Interviewer: The target is an Arm DNA-binding domain-containing protein from Pseudomonadota: MPLTNVEIKSAQPREKEYVMSDGAGLVVLIKPGGAKLWRYRYSMNGKKQKLSLGSYPEISLAQARVRAADARAKLAQGISPVRLS

The starting nanobody, numbered sequentially along its chain, is: QVQLVESGGGLVQAGDSLRLSCAASGRTSILAVMAWFRQAPGKEREFVAAITWFLGTTYYADSVRGRFTISKDNAKNTVNLRMNSLKSEDTAIYYCAAATSPPAGLRFSDKAFYYWGQGTQVTVSS

Structure prediction before any mutation:
């Protein structure tokens, strides 16, 4: 189930960090301190990996989806999706 | 909203190298991909190379793979095309283009790009 801007904006911190999933490996991590962090989760060589895509709201949901798609395309080419300078 | 300005074109001899630059200004945060296209007289505009804005993933047309290198400078919002081992067949007007979404299926059609520069002439004499 894809996220909406309203869901992310209204998401409240909890005692423990939690994620809300947009699908296709994109999640937003809600920290107890209130930070909202975009992550792309994937598997490579049998190991689970994660890539930081920035923070909400500086990076919007639309921008996070573009960044996740970039990472997904690199992974489809067999290349580790890491940020180059 | 986004402006693209090419520079670096000129007249060179076959076998020479040349570096094109494309400066992006305005609302560059909405960009997903930048690309170079070229058009020779009497021919359709064709894809040359592309680079994604976030991760710098590169794509090349087969005709230039191994000879051309696309890169970006995040601090200057510029994309560069270093063209080595130039051939007379590389003679064209080179255009910088940008889009807010990656093209469907990673097919780099000129129709997928909304922002365009004015073009810079590259002429390779043999």

Designer: Every structure and binding outcome here is computed, and none is measured.

Interviewer: Take T52→H/F54→Q/Y59→Q, in the binder's CDR2. T52 hydrogen-bonds to the target's D70, F54 rests against its L53, R67 and R83, and Y59 grazes its A73 and Q77. Do these changes strengthen binding?

Designer: No, predicted binding weakens greatly, and no reliable pose emerges. Losing the aromatic ring at 54 may matter, but three simultaneous changes leave the cause open.

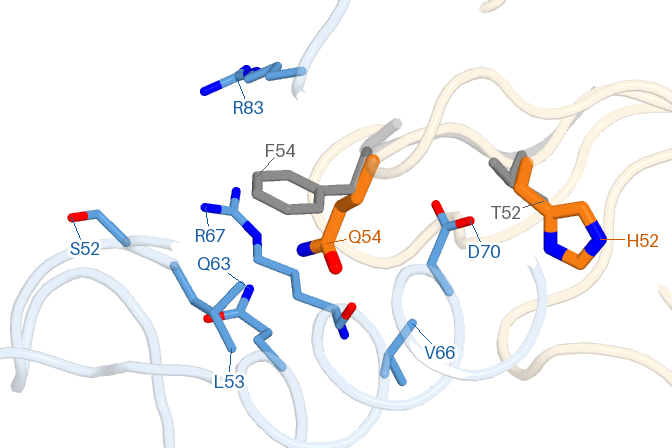
F54→Q and T52→H laid onto the earlier pose near target L53, R67 and D70, with old side chains gray, new ones orange and target residues blue. Dashes in these pictures mark polar contacts in a single prediction; the text counts only contacts that most of the models share.

Interviewer: Binder L55 lies against the target's D70, A71, K74 and R83, with backbone hydrogen bonds to D70 and K74. Is L55→K a stronger or weaker binder than the starting design?

Designer: Much weaker in the prediction, with no dependable pose. Lysine probably brings an unwelcome positive charge near the target's K74 and R83, where leucine offers a compact hydrophobic surface.

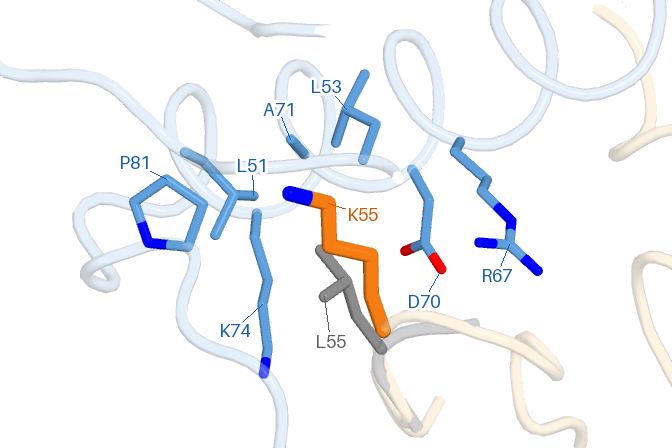
L55→K laid onto the earlier pose near target D70, A71 and K74.

Interviewer: T52→K/L55→V/Y59→N replaces two binder residues that meet target D70 and one at the rim. If that were the only difference, would binding stay the same?

Designer: No, it is predicted to drop sharply, leaving the placement uncertain. Valine may be too short to fill leucine's place, though its effect isn't isolated.

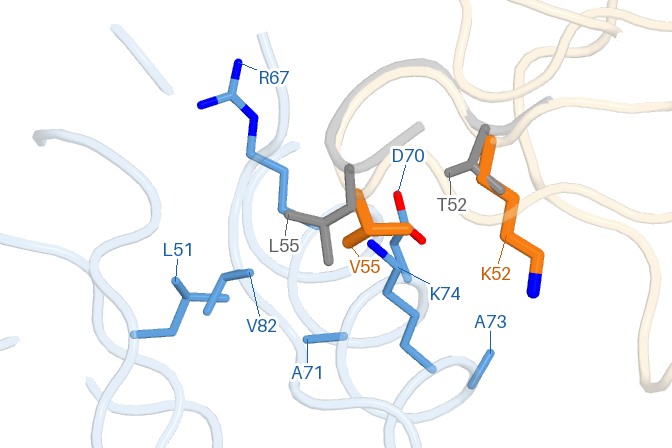
L55→V and T52→K laid onto the earlier pose near target D70, A71 and K74.

Interviewer: I'm thinking about T52→M/F54→P/L55→F, replacing three binder residues that sit on and around target D70. Worth it?

Designer: Probably not; predicted binding falls steeply, and no convincing complex forms. Proline could distort the loop or phenylalanine could crowd position 55, so hydrophobicity alone seems insufficient.

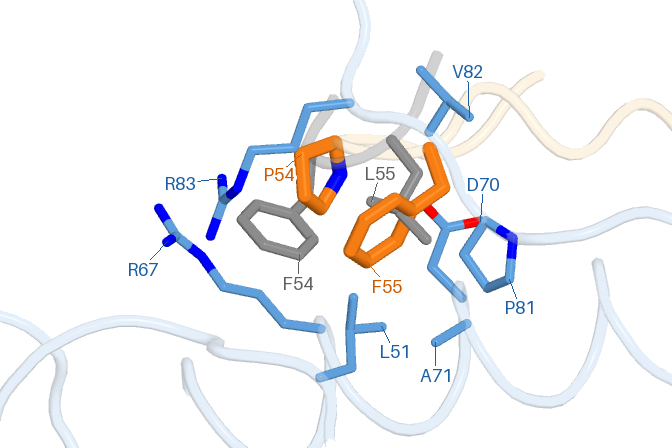
L55→F and F54→P near target L51, R67, D70 and R83.

Interviewer: What verdict would you give T52→L alone, replacing the threonine that hydrogen-bonds to target D70?

Designer: Neutral; predicted binding is about flat. Leucine still leans on D70, but the hydrogen bond goes, as does the one from binder T57. Packing may compensate for them. The starting design remains the best design so far.

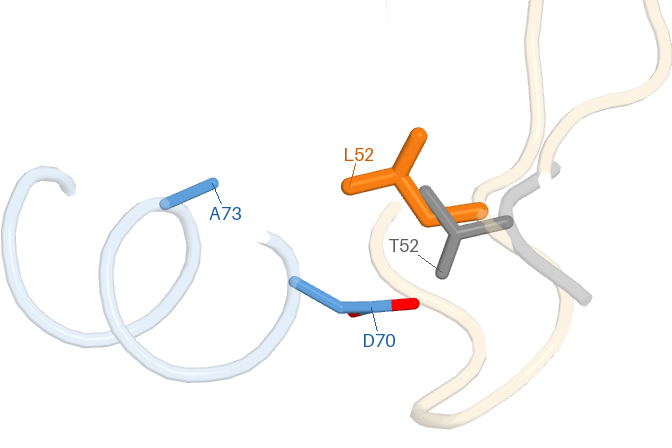
T52→L beside target D70 and A73.

Interviewer: Binder A32, in CDR1, touches target V66. T58 has no steady contact, and Y59 skims target A73 and Q77. Does A32→G/T58→L/Y59→S bring stronger binding?

Designer: Yes, stronger binding is predicted, and all three changes are carried forward. G32 only brushes V66, L58 and S59 brush target Q77, and binder L106 now settles against Q77. Smaller residues at 32 and 59 may let the binder reseat, but no single change can take the credit.

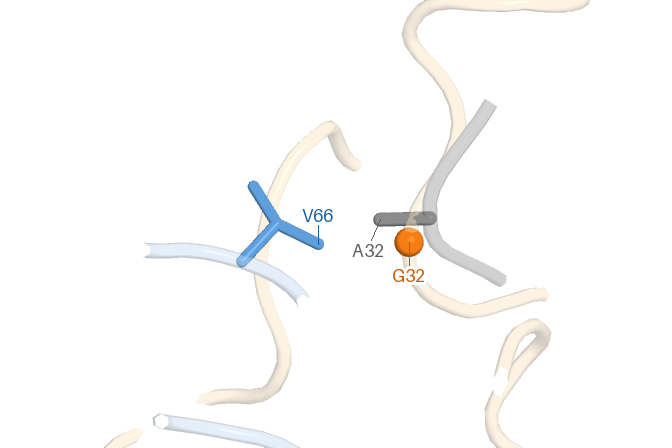
A32→G beside target V66.

Interviewer: P102, in the binder's CDR3, sits on target A69 and D70. Is P102→L stronger or weaker than the best design so far?

Designer: Much stronger, by prediction, so it is kept. Leucine retains both contacts and reaches target V66, probably covering a hydrophobic patch of helix that proline cannot span. Binder L55 also gains target L51 and V82 and a backbone hydrogen bond to K74, while binder F54 lets go of D70 and L106 leaves Q77.

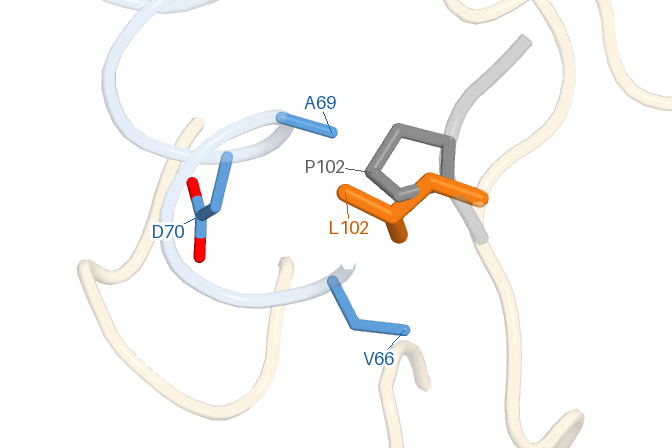
P102→L beside target V66, A69 and D70.

Interviewer: Binder W53 grazes target D70, T57 hydrogen-bonds to D70 and rests on K74, and L58's backbone bonds to Q77. With W53→N/T57→K/L58→Q, would binding stay the same?

Designer: No, a large decrease is predicted, without a trustworthy pose. A lysine beside target K74 could be repelled, or the loop may need tryptophan for its shape. This design can't separate those explanations.

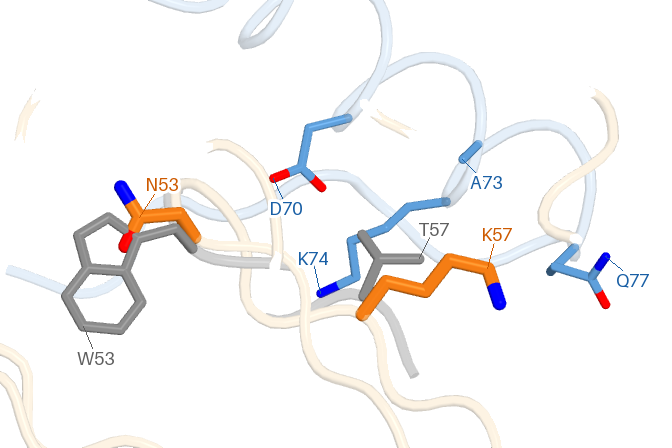
T57→K and W53→N near target D70, K74 and Q77.

Interviewer: I'm considering L106→W in CDR3, where the leucine lies against target A73. Is it worthwhile?

Designer: Probably, yes. A gain in binding is predicted, making this the best design so far. Tryptophan stays on A73, and binder T57 now meets that residue too, though binder L55 loses target V82. Alanine's tiny side chain plausibly leaves room for a broad ring to lie against the helix.

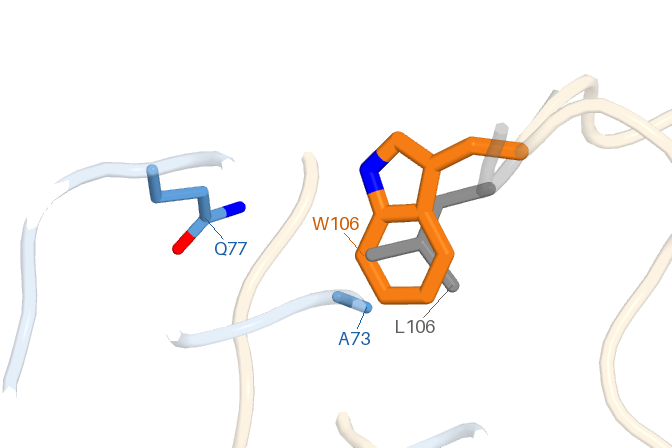
L106→W beside target A73 and Q77.

Interviewer: Binder G32 has only a glancing contact with target V66. What's your verdict on G32→F?

Designer: Very unfavourable; predicted binding goes far down. The ring reaches target V66 and D70, but binder T57 comes off A73 and K74, and L58 loses its backbone bond to Q77. Bulk here seems to lever CDR2 away from the helix.

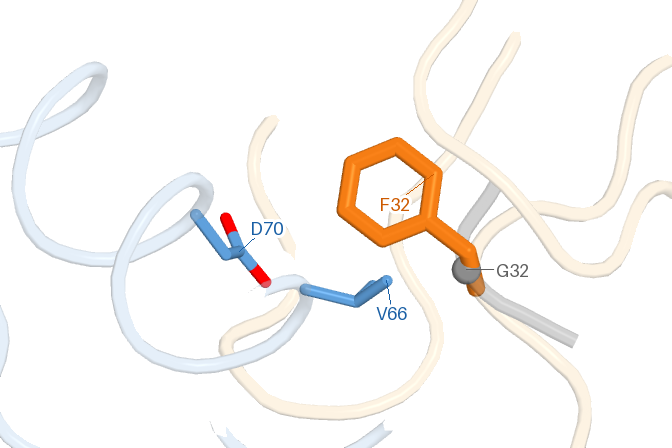
G32→F beside target V66 and D70.

Interviewer: S101, in the binder's CDR3, also just skims target V66. Does S101→V strengthen binding?

Designer: No; predicted binding roughly matches the best design so far, so serine stays. Valine makes firmer contact with V66, but may add little because binder L102 already covers that residue.

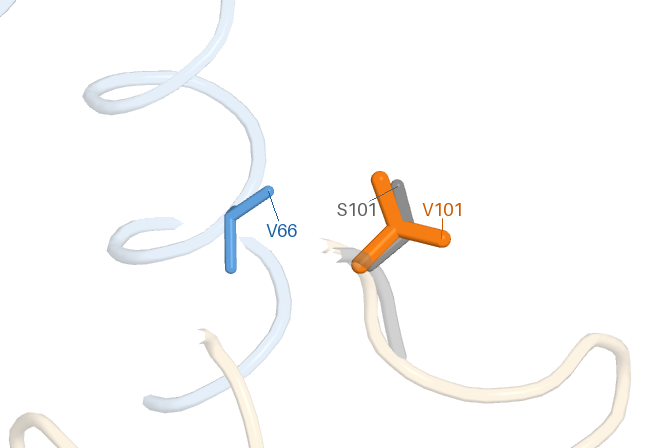
S101→V beside target V66.

Interviewer: Binder L55 now nestles among target L51, D70, A71, K74, P81 and R83, with backbone bonds to D70 and K74. Is L55→Y stronger or weaker?

Designer: It is predicted to be far weaker. Tyrosine additionally reaches target L53 and V82, and binder F54 gains a backbone bond to D70. However, the backbone bond to K74 goes, and binder T57 loses its hold on D70, A73 and K74. The ring seems too large to fit without shifting the loop.

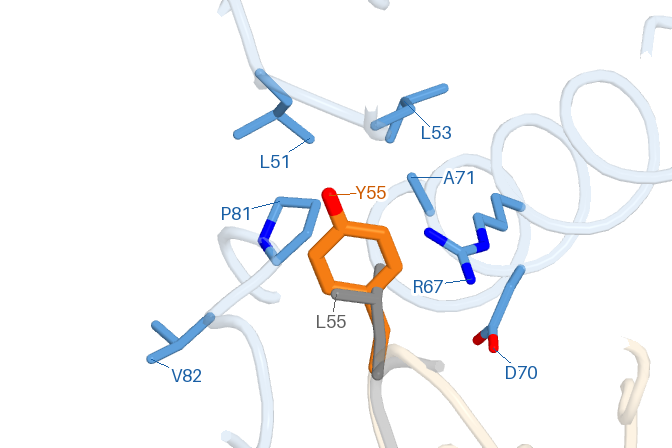
L55→Y among target L51, L53, D70, A71 and P81.

Interviewer: Binder F54 covers target L53, R67 and R83, G56 brushes D70 and K74, and T57 holds D70, A73 and K74. Would F54→I/G56→D/T57→R leave binding unchanged?

Designer: No, computed binding drops heavily, and the pose is unresolved. Aspartate near target D70 and arginine near K74 could each meet a like charge, and the ring at 54 goes too. Any of these could be responsible.

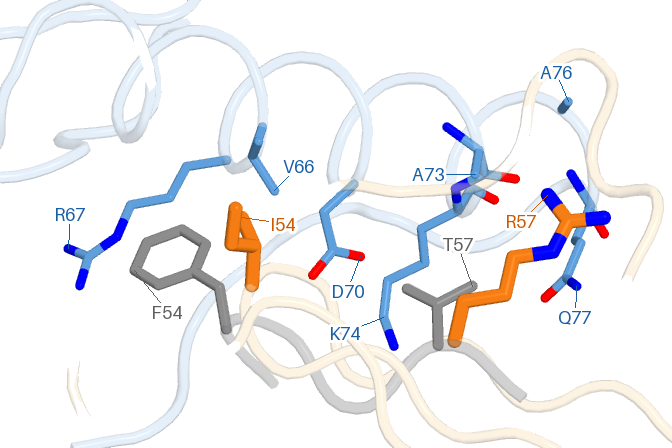
F54→I and T57→R laid onto the earlier pose near target R67, D70 and K74.

Interviewer: How about G32→Q/F54→A/L58→Y? It changes the binder's glycine near target V66, its ring against L53, R67 and R83, and the leucine whose backbone bonds to Q77. Worth trying?

Designer: Probably not; a steep fall in binding is expected, with no settled pose. Alanine would leave most of the ring's space empty, while glutamine may crowd position 32, though neither effect is isolated.

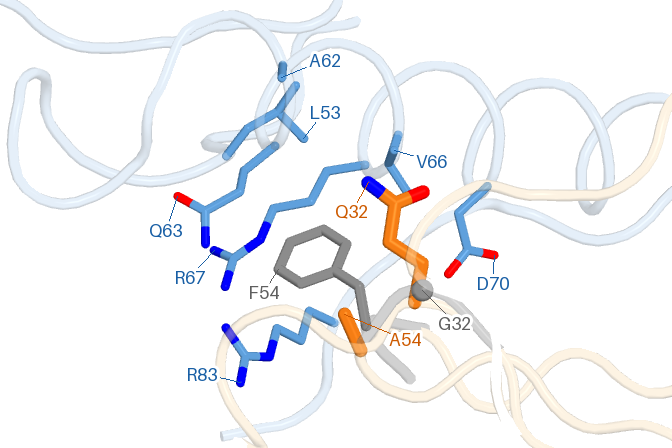
F54→A and G32→Q laid onto the earlier pose near target L53, V66 and R67.

Interviewer: F54→Y/L55→V/G56→V alters the stretch of CDR2 that meets target L53, R67, D70, K74 and R83. Your verdict?

Designer: Strongly unfavourable for predicted binding, and no credible pose appears. The changes look modest, but valine branches close to the backbone, and two in succession, one replacing flexible glycine, might strain the turn.

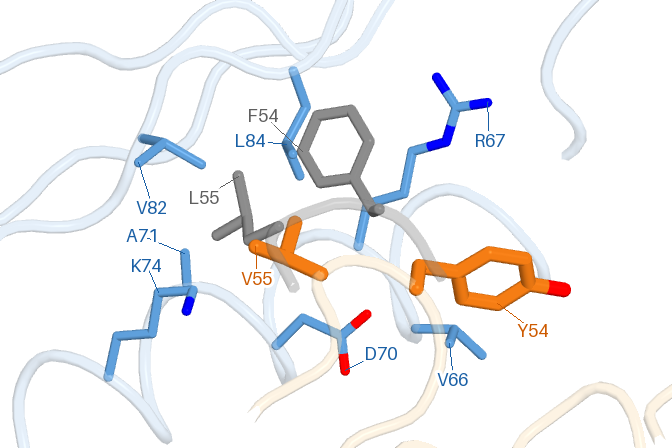
L55→V and F54→Y near target R67, D70, A71 and K74.

Interviewer: Binder T57 hydrogen-bonds to target D70 and lies against A73 and K74. Does T57→V give stronger binding?

Designer: No, predicted binding weakens. Valine has nearly the same shape and keeps A73 and K74, but lacks the hydroxyl that bonds to D70. Binder L58 also loses its backbone bond to Q77, while F54 gains one to D70. The hydroxyl probably helps position the loop in this design, although the earlier T52→L design tolerates losing that bond.

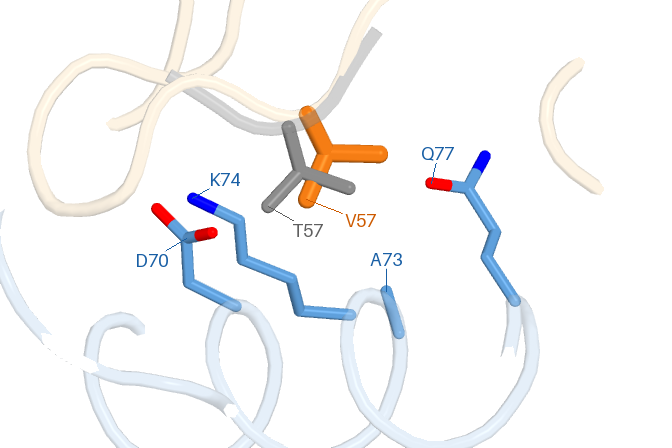
T57→V beside target D70, A73, K74 and Q77.

Interviewer: Binder G32 is near target V66, F54 is on L53, R67 and R83, and W106 is on A73. Is G32→Y/F54→Y/W106→F stronger or weaker?

Designer: Far weaker, as modelled, with no clear placement. Given G32→F, the ring at 32 is a suspect, but the other two changes may contribute.

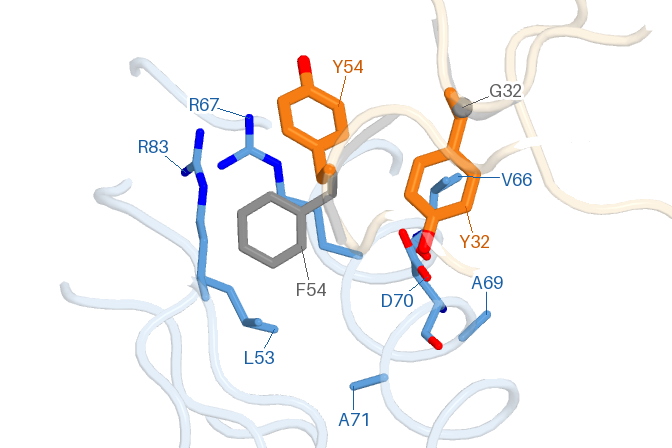
F54→Y and G32→Y laid onto the earlier pose near target L53, V66 and R67.

Interviewer: If G32→Y were the only difference, replacing that glycine at the edge of target V66, would binding stay the same?

Designer: No, it is predicted to decrease greatly. Tyrosine presses on V66, while binder T57 slips off target A73. As with phenylalanine, a bulky ring here appears to disturb how CDR2 sits.

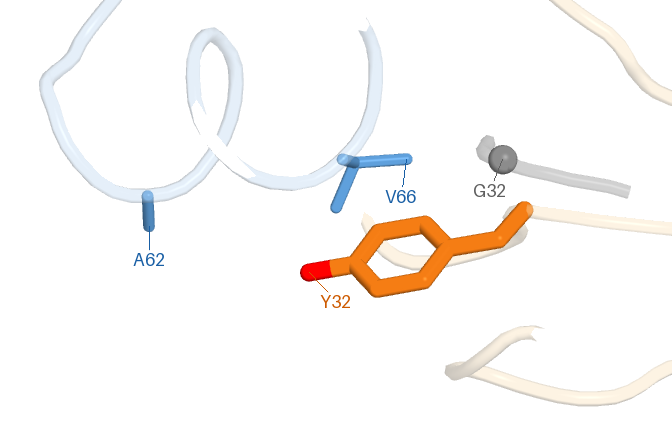
G32→Y beside target A62 and V66.

Interviewer: Which design is best overall?

Designer: The one carrying A32→G/T58→L/Y59→S/P102→L/L106→W, which has a confidently modelled interface and is predicted to bind far better than the start: QVQLVESGGGLVQAGDSLRLSCAASGRTSILGVMAWFRQAPGKEREFVAAITWFLGTLSYADSVRGRFTISKDNAKNTVNLRMNSLKSEDTAIYYCAAATSLPAGWRFSDKAFYYWGQGTQVTVSS

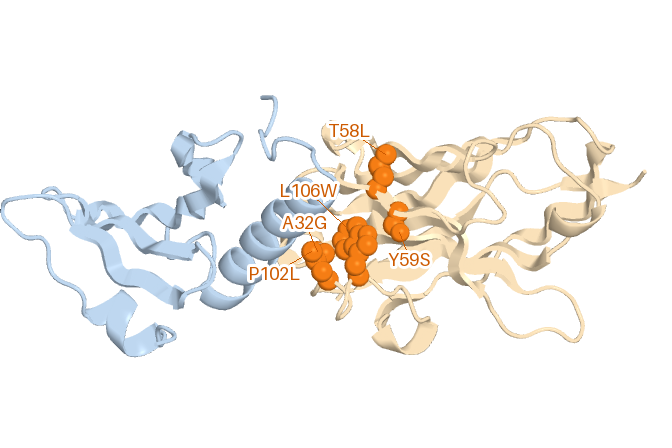
The whole final complex, with the target pale blue, the binder pale orange and side chains that differ from the start as orange spheres.

Interviewer: What does this target want from a binder?

Designer: The predictions favor a close fit along its helical surface from V66 to Q77. In the binder's CDR3, that means leucine at 102 spanning target V66, A69 and D70, and tryptophan at 106 over A73.

In CDR2, they favor leucine at 55, tucked between that helix and target L51, P81 and R83, and threonine at 57 offering its hydroxyl to D70. Position 52 accepts threonine or leucine, at least in the starting design. Phenylalanine at 54 is prudent to keep against target L53, R67 and R83, though it is never changed alone. Backbone hydrogen bonds from binder L55 to D70 and K74, L58 to Q77 and S29 to Q63 complete the interface.

The predictions argue against aromatic bulk at binder position 32, lysine or tyrosine at 55, and several simultaneous changes across positions 52 to 57. Extra contact appears to pay only when CDR2 stays seated.